Substitutions in a minibinder against an aromatic-ring-hydroxylating dioxygenase subunit

The target was the beta subunit of an aromatic-ring-hydroxylating dioxygenase from Alphaproteobacteria.

Target sequence: MLSEIEQFLYREARLLDERRWEDWINLFADDGYYWVPAYPDQEDPYKNVSIFFDDKELMTTRLNRLNHPDIHAQKPASRTLHVVSNIEISNEHDVEGEILVYSTLQMMEFRLDKQTSYGGRAQHLLREKDGGFELAWKRVDLINCDGVFEPLAIPF

Starting binder sequence: MSEEERKEYEQALALNNAGILIEELEEKGSEESLKYLQSQQNKDYIEKLLKGENVIETINEMREVYKKLI

Predicted structure:
Amino acid sequence: MLSEIEQFLYREARLLDERRWEDWINLFADDGYYWVPAYPDQEDPYKNVSIFFDDKELMTTRLNRLNHPDIHAQKPASRTLHVVSNIEISNEHDVEGEILVYSTLQMMEFRLDKQTSYGGRAQHLLREKDGGFELAWKRVDLINCDGVFEPLAIPF
Amino acid sequence: MSEEERKEYEQALALNNAGILIEELEEKGSEESLKYLQSQQNKDYIEKLLKGENVIETINEMREVYKKLI
Repeated sequence: MLSEIEQFLYREARLLDERRWEDWINLFADDGYYWVPAYPDQEDPYKNVSIFFDDKELMTTRLNRLNHPDIHAQKPASRTLHVVSNIEISNEHDVEGEILVYSTLQMMEFRLDKQTSYGGRAQHLLREKDGGFELAWKRVDLINCDGVFEPLAIPF
Repeated sequence: MSEEERKEYEQALALNNAGILIEELEEKGSEESLKYLQSQQNKDYIEKLLKGENVIETINEMREVYKKLI
């Protein structure tokens, strides 16, 4: 159902903007992963290095760096705005209990008096579970994925 | 991007990703994980990444070791 999928994606965006990292990670299935390729048109995360290619444990480790008392990279913490648009269910994914969702994503980050904008195409593979959804994987293809930018630990 | 710039970019990403794998294994703290982290195998992977040699293959092998340890 498209409206239930939209609510899931909008809730994800809100969790990220509220820096609710554990709640965001808990959207993922136990075997879930998060993939942000470093080159256009990648089909295999093992063919090239990725910006992110994390299971839930690695997502946790990476985000815990943002909250570590000895880490100054996020002081003051970034403020972000995730905008999810153009949500479309794929008709090319024919696996029972799975729903492949396309969307476009804009994310603005304000940090140290500087605003940076990112744009990309997102894919979410949803699994039906307990009357709701869990995220089997999320992929974000940034339009500047092979550009030079500062390492960003905040999820898209 | 020139071929040289591309290799530098790949090396930087691989080193960052390797650091996250190592940090998670340290946090997990299992006997097997800690033994691997002190191993010559792990030291050899890190050296290859620092030299920029076989970067893609090396990070992929490190991910496979990581998967077996978690």

All structures and binding effects described here were inferred by computation, not measured.

1. The Asn16→Glu substitution in the binder enhanced predicted affinity for the target. On helix 1, a hydrogen bond from Asn16 to the target's Arg62 became a salt bridge. Pairing opposite charges probably outweighed the loss of packing between the binder's Glu23 and the target's Arg65. Glu16 was carried forward.

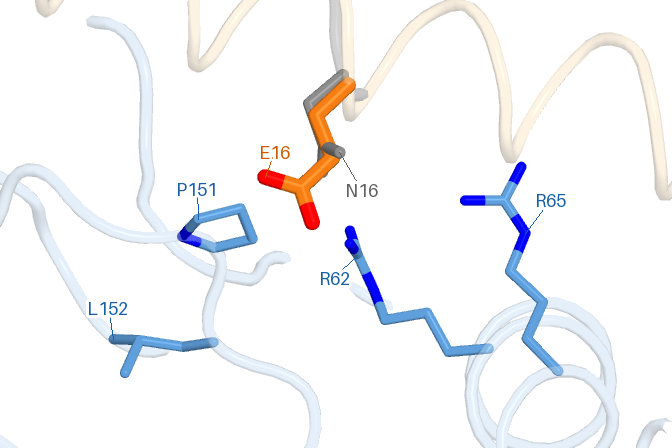
Asn16→Glu, with the old side chain in gray, the new one in orange and target residues, including Arg62 and Arg65, in blue. The close-ups each come from a single predicted structure, whose polar contacts are dashed; some don't hold up in repeat predictions, and the text doesn't count them.

2. Placed in the best design so far, Tyr66→Phe appeared strongly unfavorable to modelled binding. Tyr66, on helix 4, had hydrogen-bonded to the target's Asp55 and rested against Asp55 and Leu58. With phenylalanine, the binder could not be placed reliably on the target. Since only the hydroxyl was removed, its hydrogen bond was probably an important anchor.

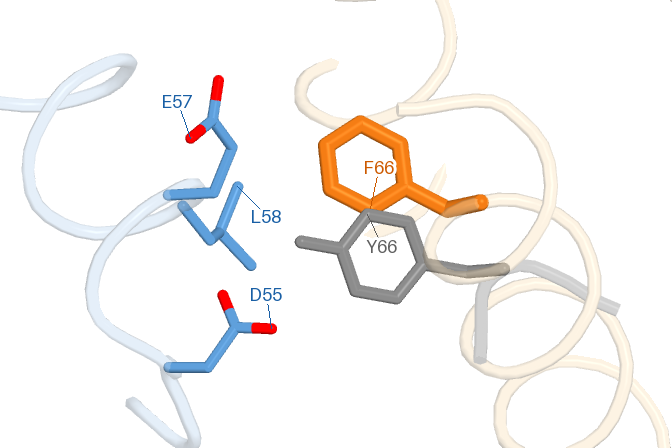
Tyr66→Phe beside the target's Asp55, Glu57 and Leu58.

3. Ile59→Leu, compared with the best design so far, was predicted to enhance affinity. Neither side chain at this helix 4 position touched the target consistently. The binder's Ile56 gained contact with the target's Tyr46 and Val49, while the binder's Arg63 lost its hold on the target's Phe53. The helix may have settled differently, but the contacts gave no clear explanation. Leu59 was kept.

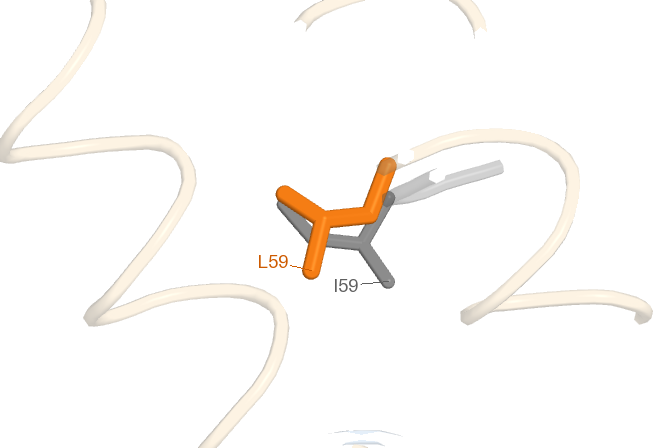
Ile59→Leu, with no target residue near enough to be drawn.

4. The Arg6→His/Tyr9→Ala variant was judged detrimental to predicted binding. Early in helix 1, Arg6 had lain against the target's Tyr39 and formed a salt bridge with its Asp146, whereas histidine only grazed them. Alanine gave up the hydrogen bond from Tyr9 to the target's Cys145 backbone. The shorter side chains probably lacked the reach for these loops, though their effects could not be separated.

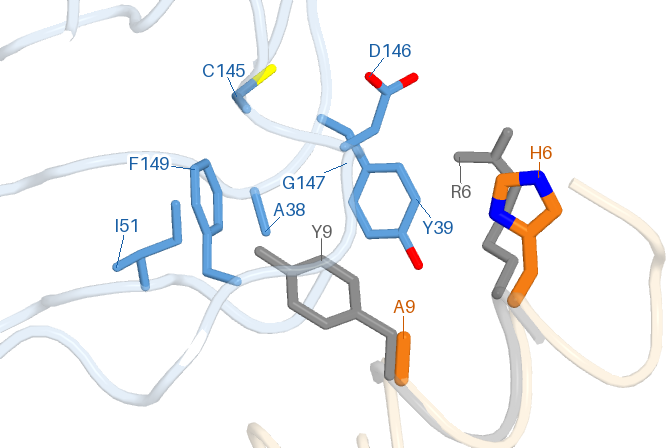
Arg6→His/Tyr9→Ala near the target's Tyr39, Cys145 and Asp146.

5. The Glu10→Tyr/Lys67→Ile substitutions reduced computed affinity. On helix 1, Tyr10 improved on glutamate's marginal contact, leaning on the target's Tyr39 and hydrogen-bonding to its Ala38 backbone. On helix 4, however, Ile67 lost lysine's hydrogen bond to the target's Tyr46. That loss may have outweighed the gain, or the bulky tyrosine may have displaced the binder's Arg6, which no longer lay against the target's Tyr39.

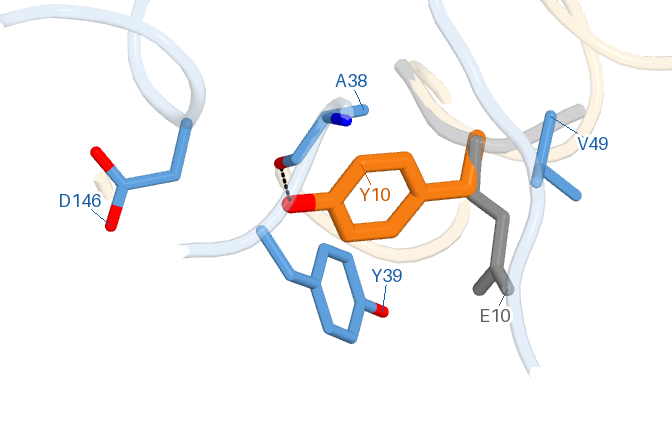
Glu10→Tyr with the target's Ala38, Tyr39 and Val49.

6. In the best design so far, Asn17→Ile seemed highly unfavorable to predicted binding. From the middle of helix 1, Asn17 had hydrogen-bonded to both the Ser50 backbone and Arg62 of the target. Isoleucine, whose side chain can make neither bond, scarcely reached them. The size of the penalty suggested that the amide was a central anchor, linking the binder to a target loop and helix at once.

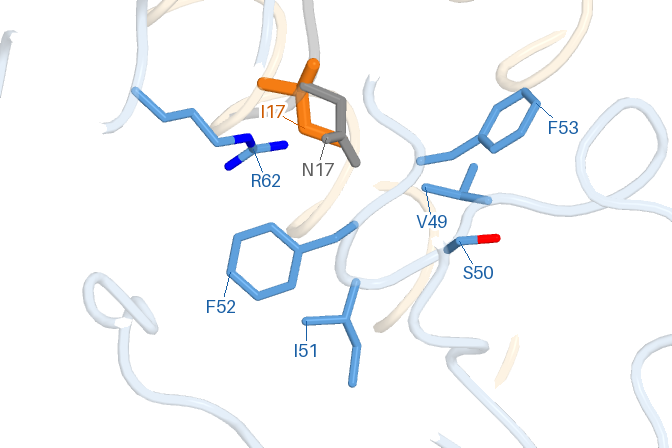
Asn17→Ile facing the target's Val49, Ser50 and Arg62.

7. Relative to the best design so far, Glu10→Ile/Glu24→Thr was predicted to raise affinity. Ile10 settled against the target's Tyr39 and Val49, which glutamate had only brushed. Farther along helix 1, Thr24 kept the hydrogen bond to the target's Thr61 while removing a negative charge from beside its Glu57. Better hydrophobic packing, reduced repulsion or both could have accounted for the gain. Both substitutions were carried forward.

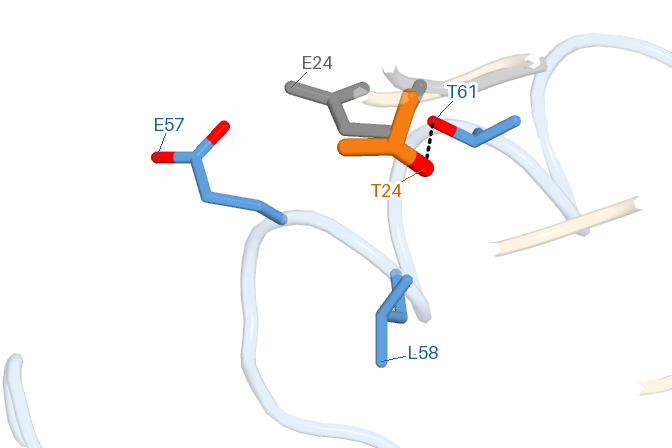
Glu24→Thr beside the target's Glu57, Leu58 and Thr61.

8. For the Ala14→Tyr/Tyr66→Met variant, the computed effect on binding was detrimental. Tyr14, on helix 1, touched the target's Val49 as alanine had. Met66 kept contact with the target's Leu58 but lost both the packing and the hydrogen bond with its Asp55. Given the phenylalanine result, position 66 was the likelier cause, although a cost from Tyr14 could not be excluded.

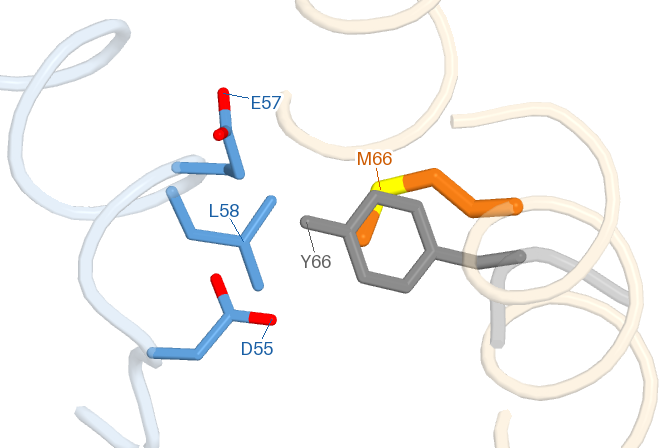
Tyr66→Met with the target's Asp55, Glu57 and Leu58.

9. The Ile20→Val substitution was neutral with respect to predicted affinity. Both branched side chains reached from helix 1 to the target's Leu58, Thr61 and Arg62, so the extra carbon of isoleucine apparently added little. With no gain from the change, Ile20 stayed.

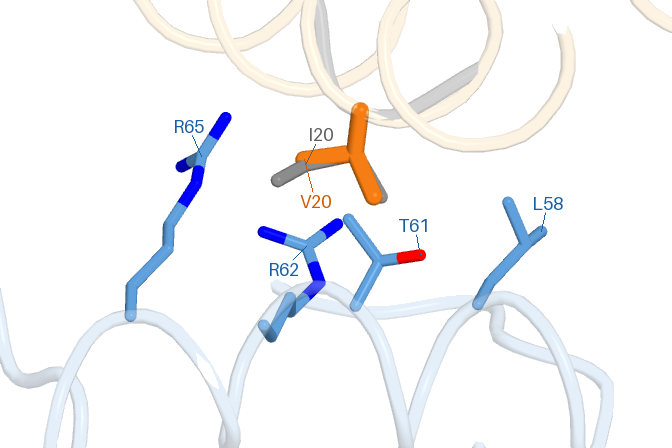
Ile20→Val against the target's Leu58, Thr61 and Arg62.

10. Introduced into the best design so far, Tyr9→Trp appeared inconsequential for modelled binding. Tyr9 by now rested on the target's Val148 and Phe149, and tryptophan shifted that contact to Phe149 and Pro151. One aromatic ring seemed to cover this nonpolar stretch about as well as the other, and tyrosine was retained.

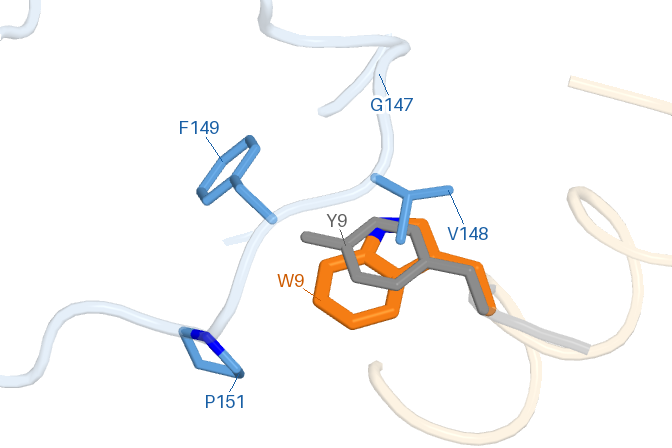
Tyr9→Trp near the target's Val148, Phe149 and Pro151.

11. Glu23→His was predicted to preserve the affinity of the best design so far. On helix 1, Glu23 had touched the target's Thr61 and formed a salt bridge with its Arg65. Histidine kept the former contact and met the arginine through packing and a hydrogen bond. The exchange was apparently even and was not adopted.

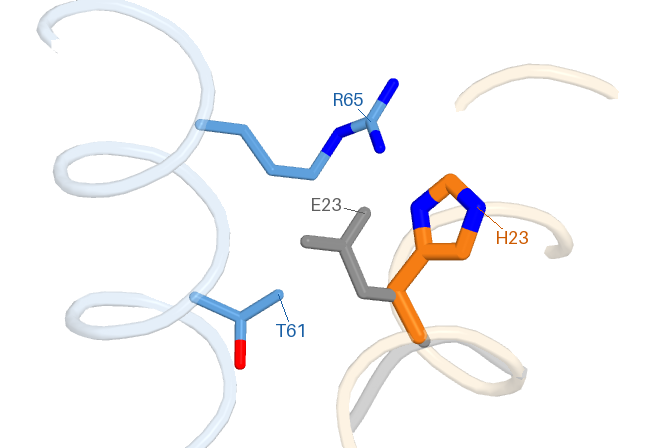
Glu23→His beside the target's Thr61 and Arg65.

12. The Leu21→Ile/Thr24→Ala variant was judged inconsequential for predicted binding. Ile21 lay against the target's Leu58 as leucine had. Ala24 still touched the target's Thr61, but lost the hydrogen bond to it and the contacts with the target's Glu57 and Leu58. New packing of the binder's Glu27 against that threonine may have compensated. Neither substitution was kept.

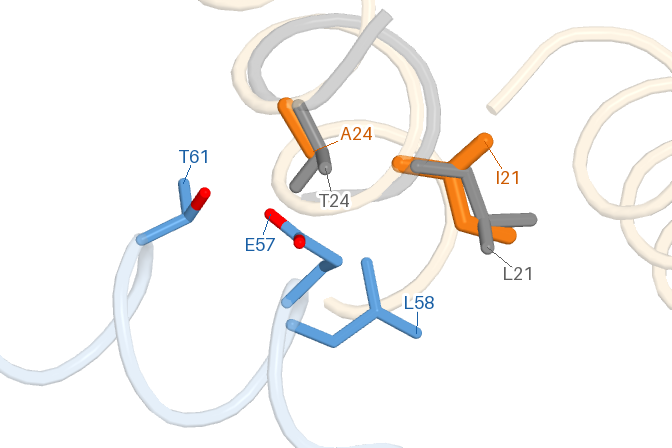
Leu21→Ile/Thr24→Ala with the target's Glu57, Leu58 and Thr61.

13. The Arg6→Ala/Leu59→Met substitutions left computed affinity about the same. Alanine gave up arginine's hydrogen bonds to the target backbone at Ala38, Asp146 and Gly147, and Met59 only skimmed the target's Val49, on which Leu59 had come to rest. The binder's Tyr9 perhaps offset these losses by bonding to the target's Cys145 backbone and touching its Asp146. The pair was set aside.

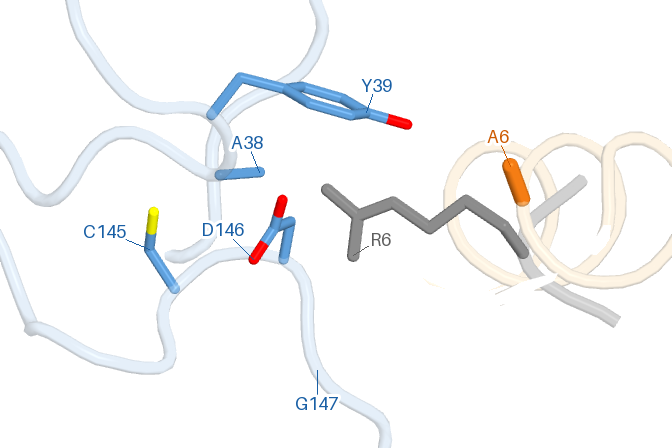
Arg6→Ala near the target's Ala38, Asp146 and Gly147.

14. Within the best design so far, Leu13→Phe seemed to make little difference to predicted binding. Leu13, on helix 1, had contacted the target's Val49 and Ile51, whereas the ring met its Ala38, Ile51 and Phe149. Meanwhile, the binder's Arg6 lost some hydrogen bonds to the target backbone. The patch apparently accepted a larger hydrophobic group without net benefit, so leucine remained.

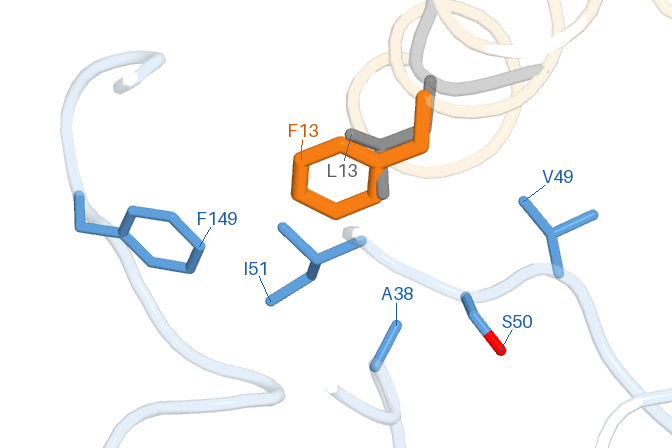
Leu13→Phe among the target's Ala38, Val49, Ile51 and Phe149.

15. Compared with the best design so far, Glu23→Tyr was expected to preserve affinity. Tyrosine lay along the target's Arg65, giving up the salt bridge to it and the contact with the target's Thr61. Like the histidine variant, this suggested that position 23 did not need a negative charge. The substitution was not carried forward.

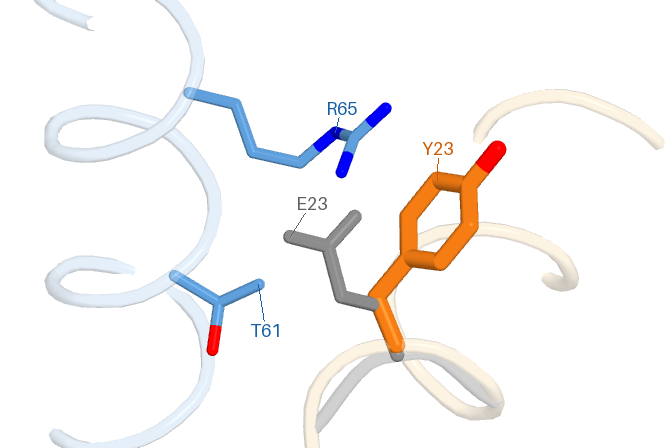
Glu23→Tyr with the target's Thr61 and Arg65.

16. The computed verdict on the Val55→Ile variant was neutral. From helix 4, both side chains made only glancing contact with the target's Val49. An added carbon was apparently too little to build a useful contact there, and valine stayed.

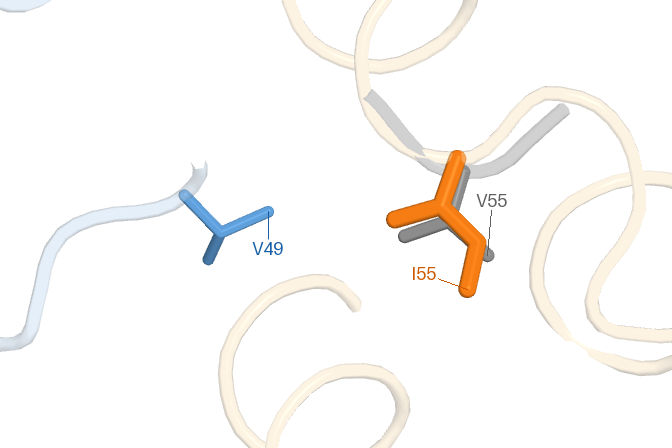
Val55→Ile near the target's Val49.

17. The Lys28→Leu substitution had no appreciable effect on predicted affinity. Neither residue, late in helix 1, made a lasting contact with the target. Along the binder's helix 4, Ile56 gained contacts while Leu59 and Arg63 lost some, changes that seemed to balance. Lysine was retained.

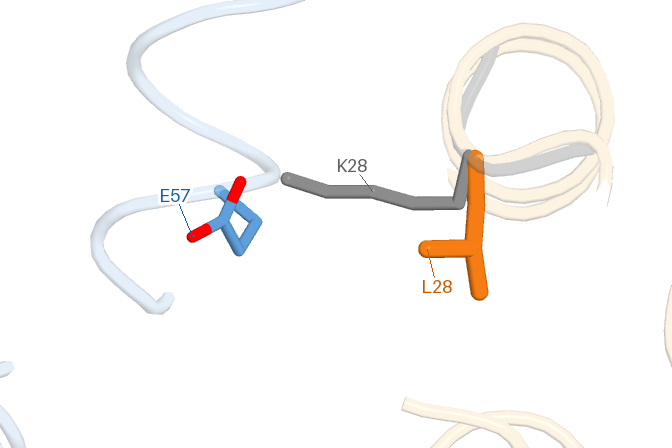
Lys28→Leu with the target's Glu57.

18. Placed in the best design so far, Tyr9→Arg/Thr24→Ala appeared inconsequential for modelled binding. Arg9 traded packing against the target's Val148 and Phe149 for contact with its Asp146 and hydrogen bonds to its Cys145 and Gly147 backbone. The binder's Arg6 lost its hold on the target's Ala38 and Asp146, so one arginine may simply have stood in for the other. Ala24 again gave up the hydrogen bond to the target's Thr61. Neither substitution was adopted.

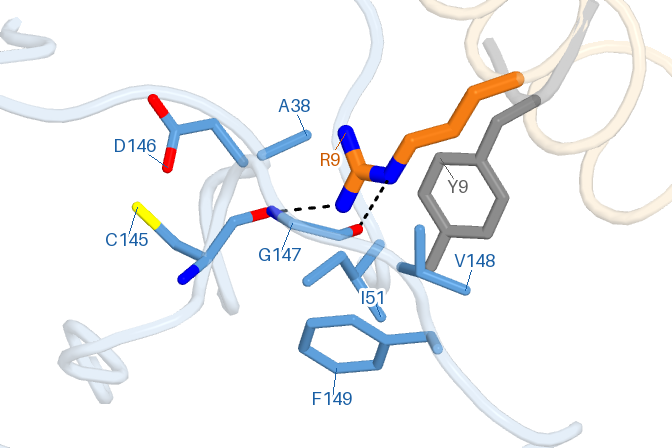
Tyr9→Arg beside the target's Cys145, Asp146 and Gly147.

The best design overall was variant 7, which carried Glu10→Ile/Asn16→Glu/Glu24→Thr/Ile59→Leu. It was predicted to bind far better than the starting design, and its interface was modelled with confidence.

Final binder sequence: MSEEERKEYIQALALENAGILIETLEEKGSEESLKYLQSQQNKDYIEKLLKGENVIETLNEMREVYKKLI

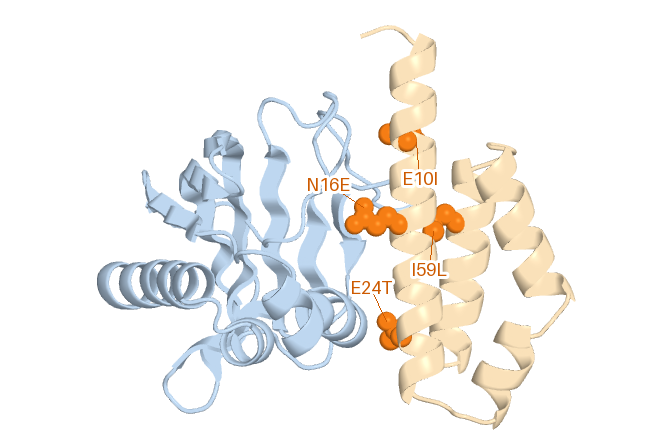
The final complex, with the target in pale blue, the binder in pale orange and the side chains that differ from the start as orange spheres.

The predictions most clearly favored keeping two polar anchors on the binder: the Asn17 amide, bonded to the target's Ser50 backbone and Arg62, and the Tyr66 hydroxyl, bonded to its Asp55. They also favored glutamate at position 16, opposite the target's Arg62, and leucine over isoleucine at 59. Isoleucine at 10, against the target's Tyr39 and Val49, was favored jointly with a small uncharged residue at 24, beside its Glu57.

Around these, hydrophobic side chains at binder positions 13, 20 and 21 covered the target's Val49, Ile51 and Leu58 and tolerated modest changes of shape. Position 23 accepted varied partners for the target's Arg65. A long side chain at either 6 or 9 seemed enough to hold the target loop around Asp146.

The changes to avoid, according to the predictions, were above all those that removed hydrogen bonding at 17 or 66. Shortening 6 and 9 together was also disfavored, as was combining tyrosine at 10 with the loss of the bond from the binder's Lys67 to the target's Tyr46.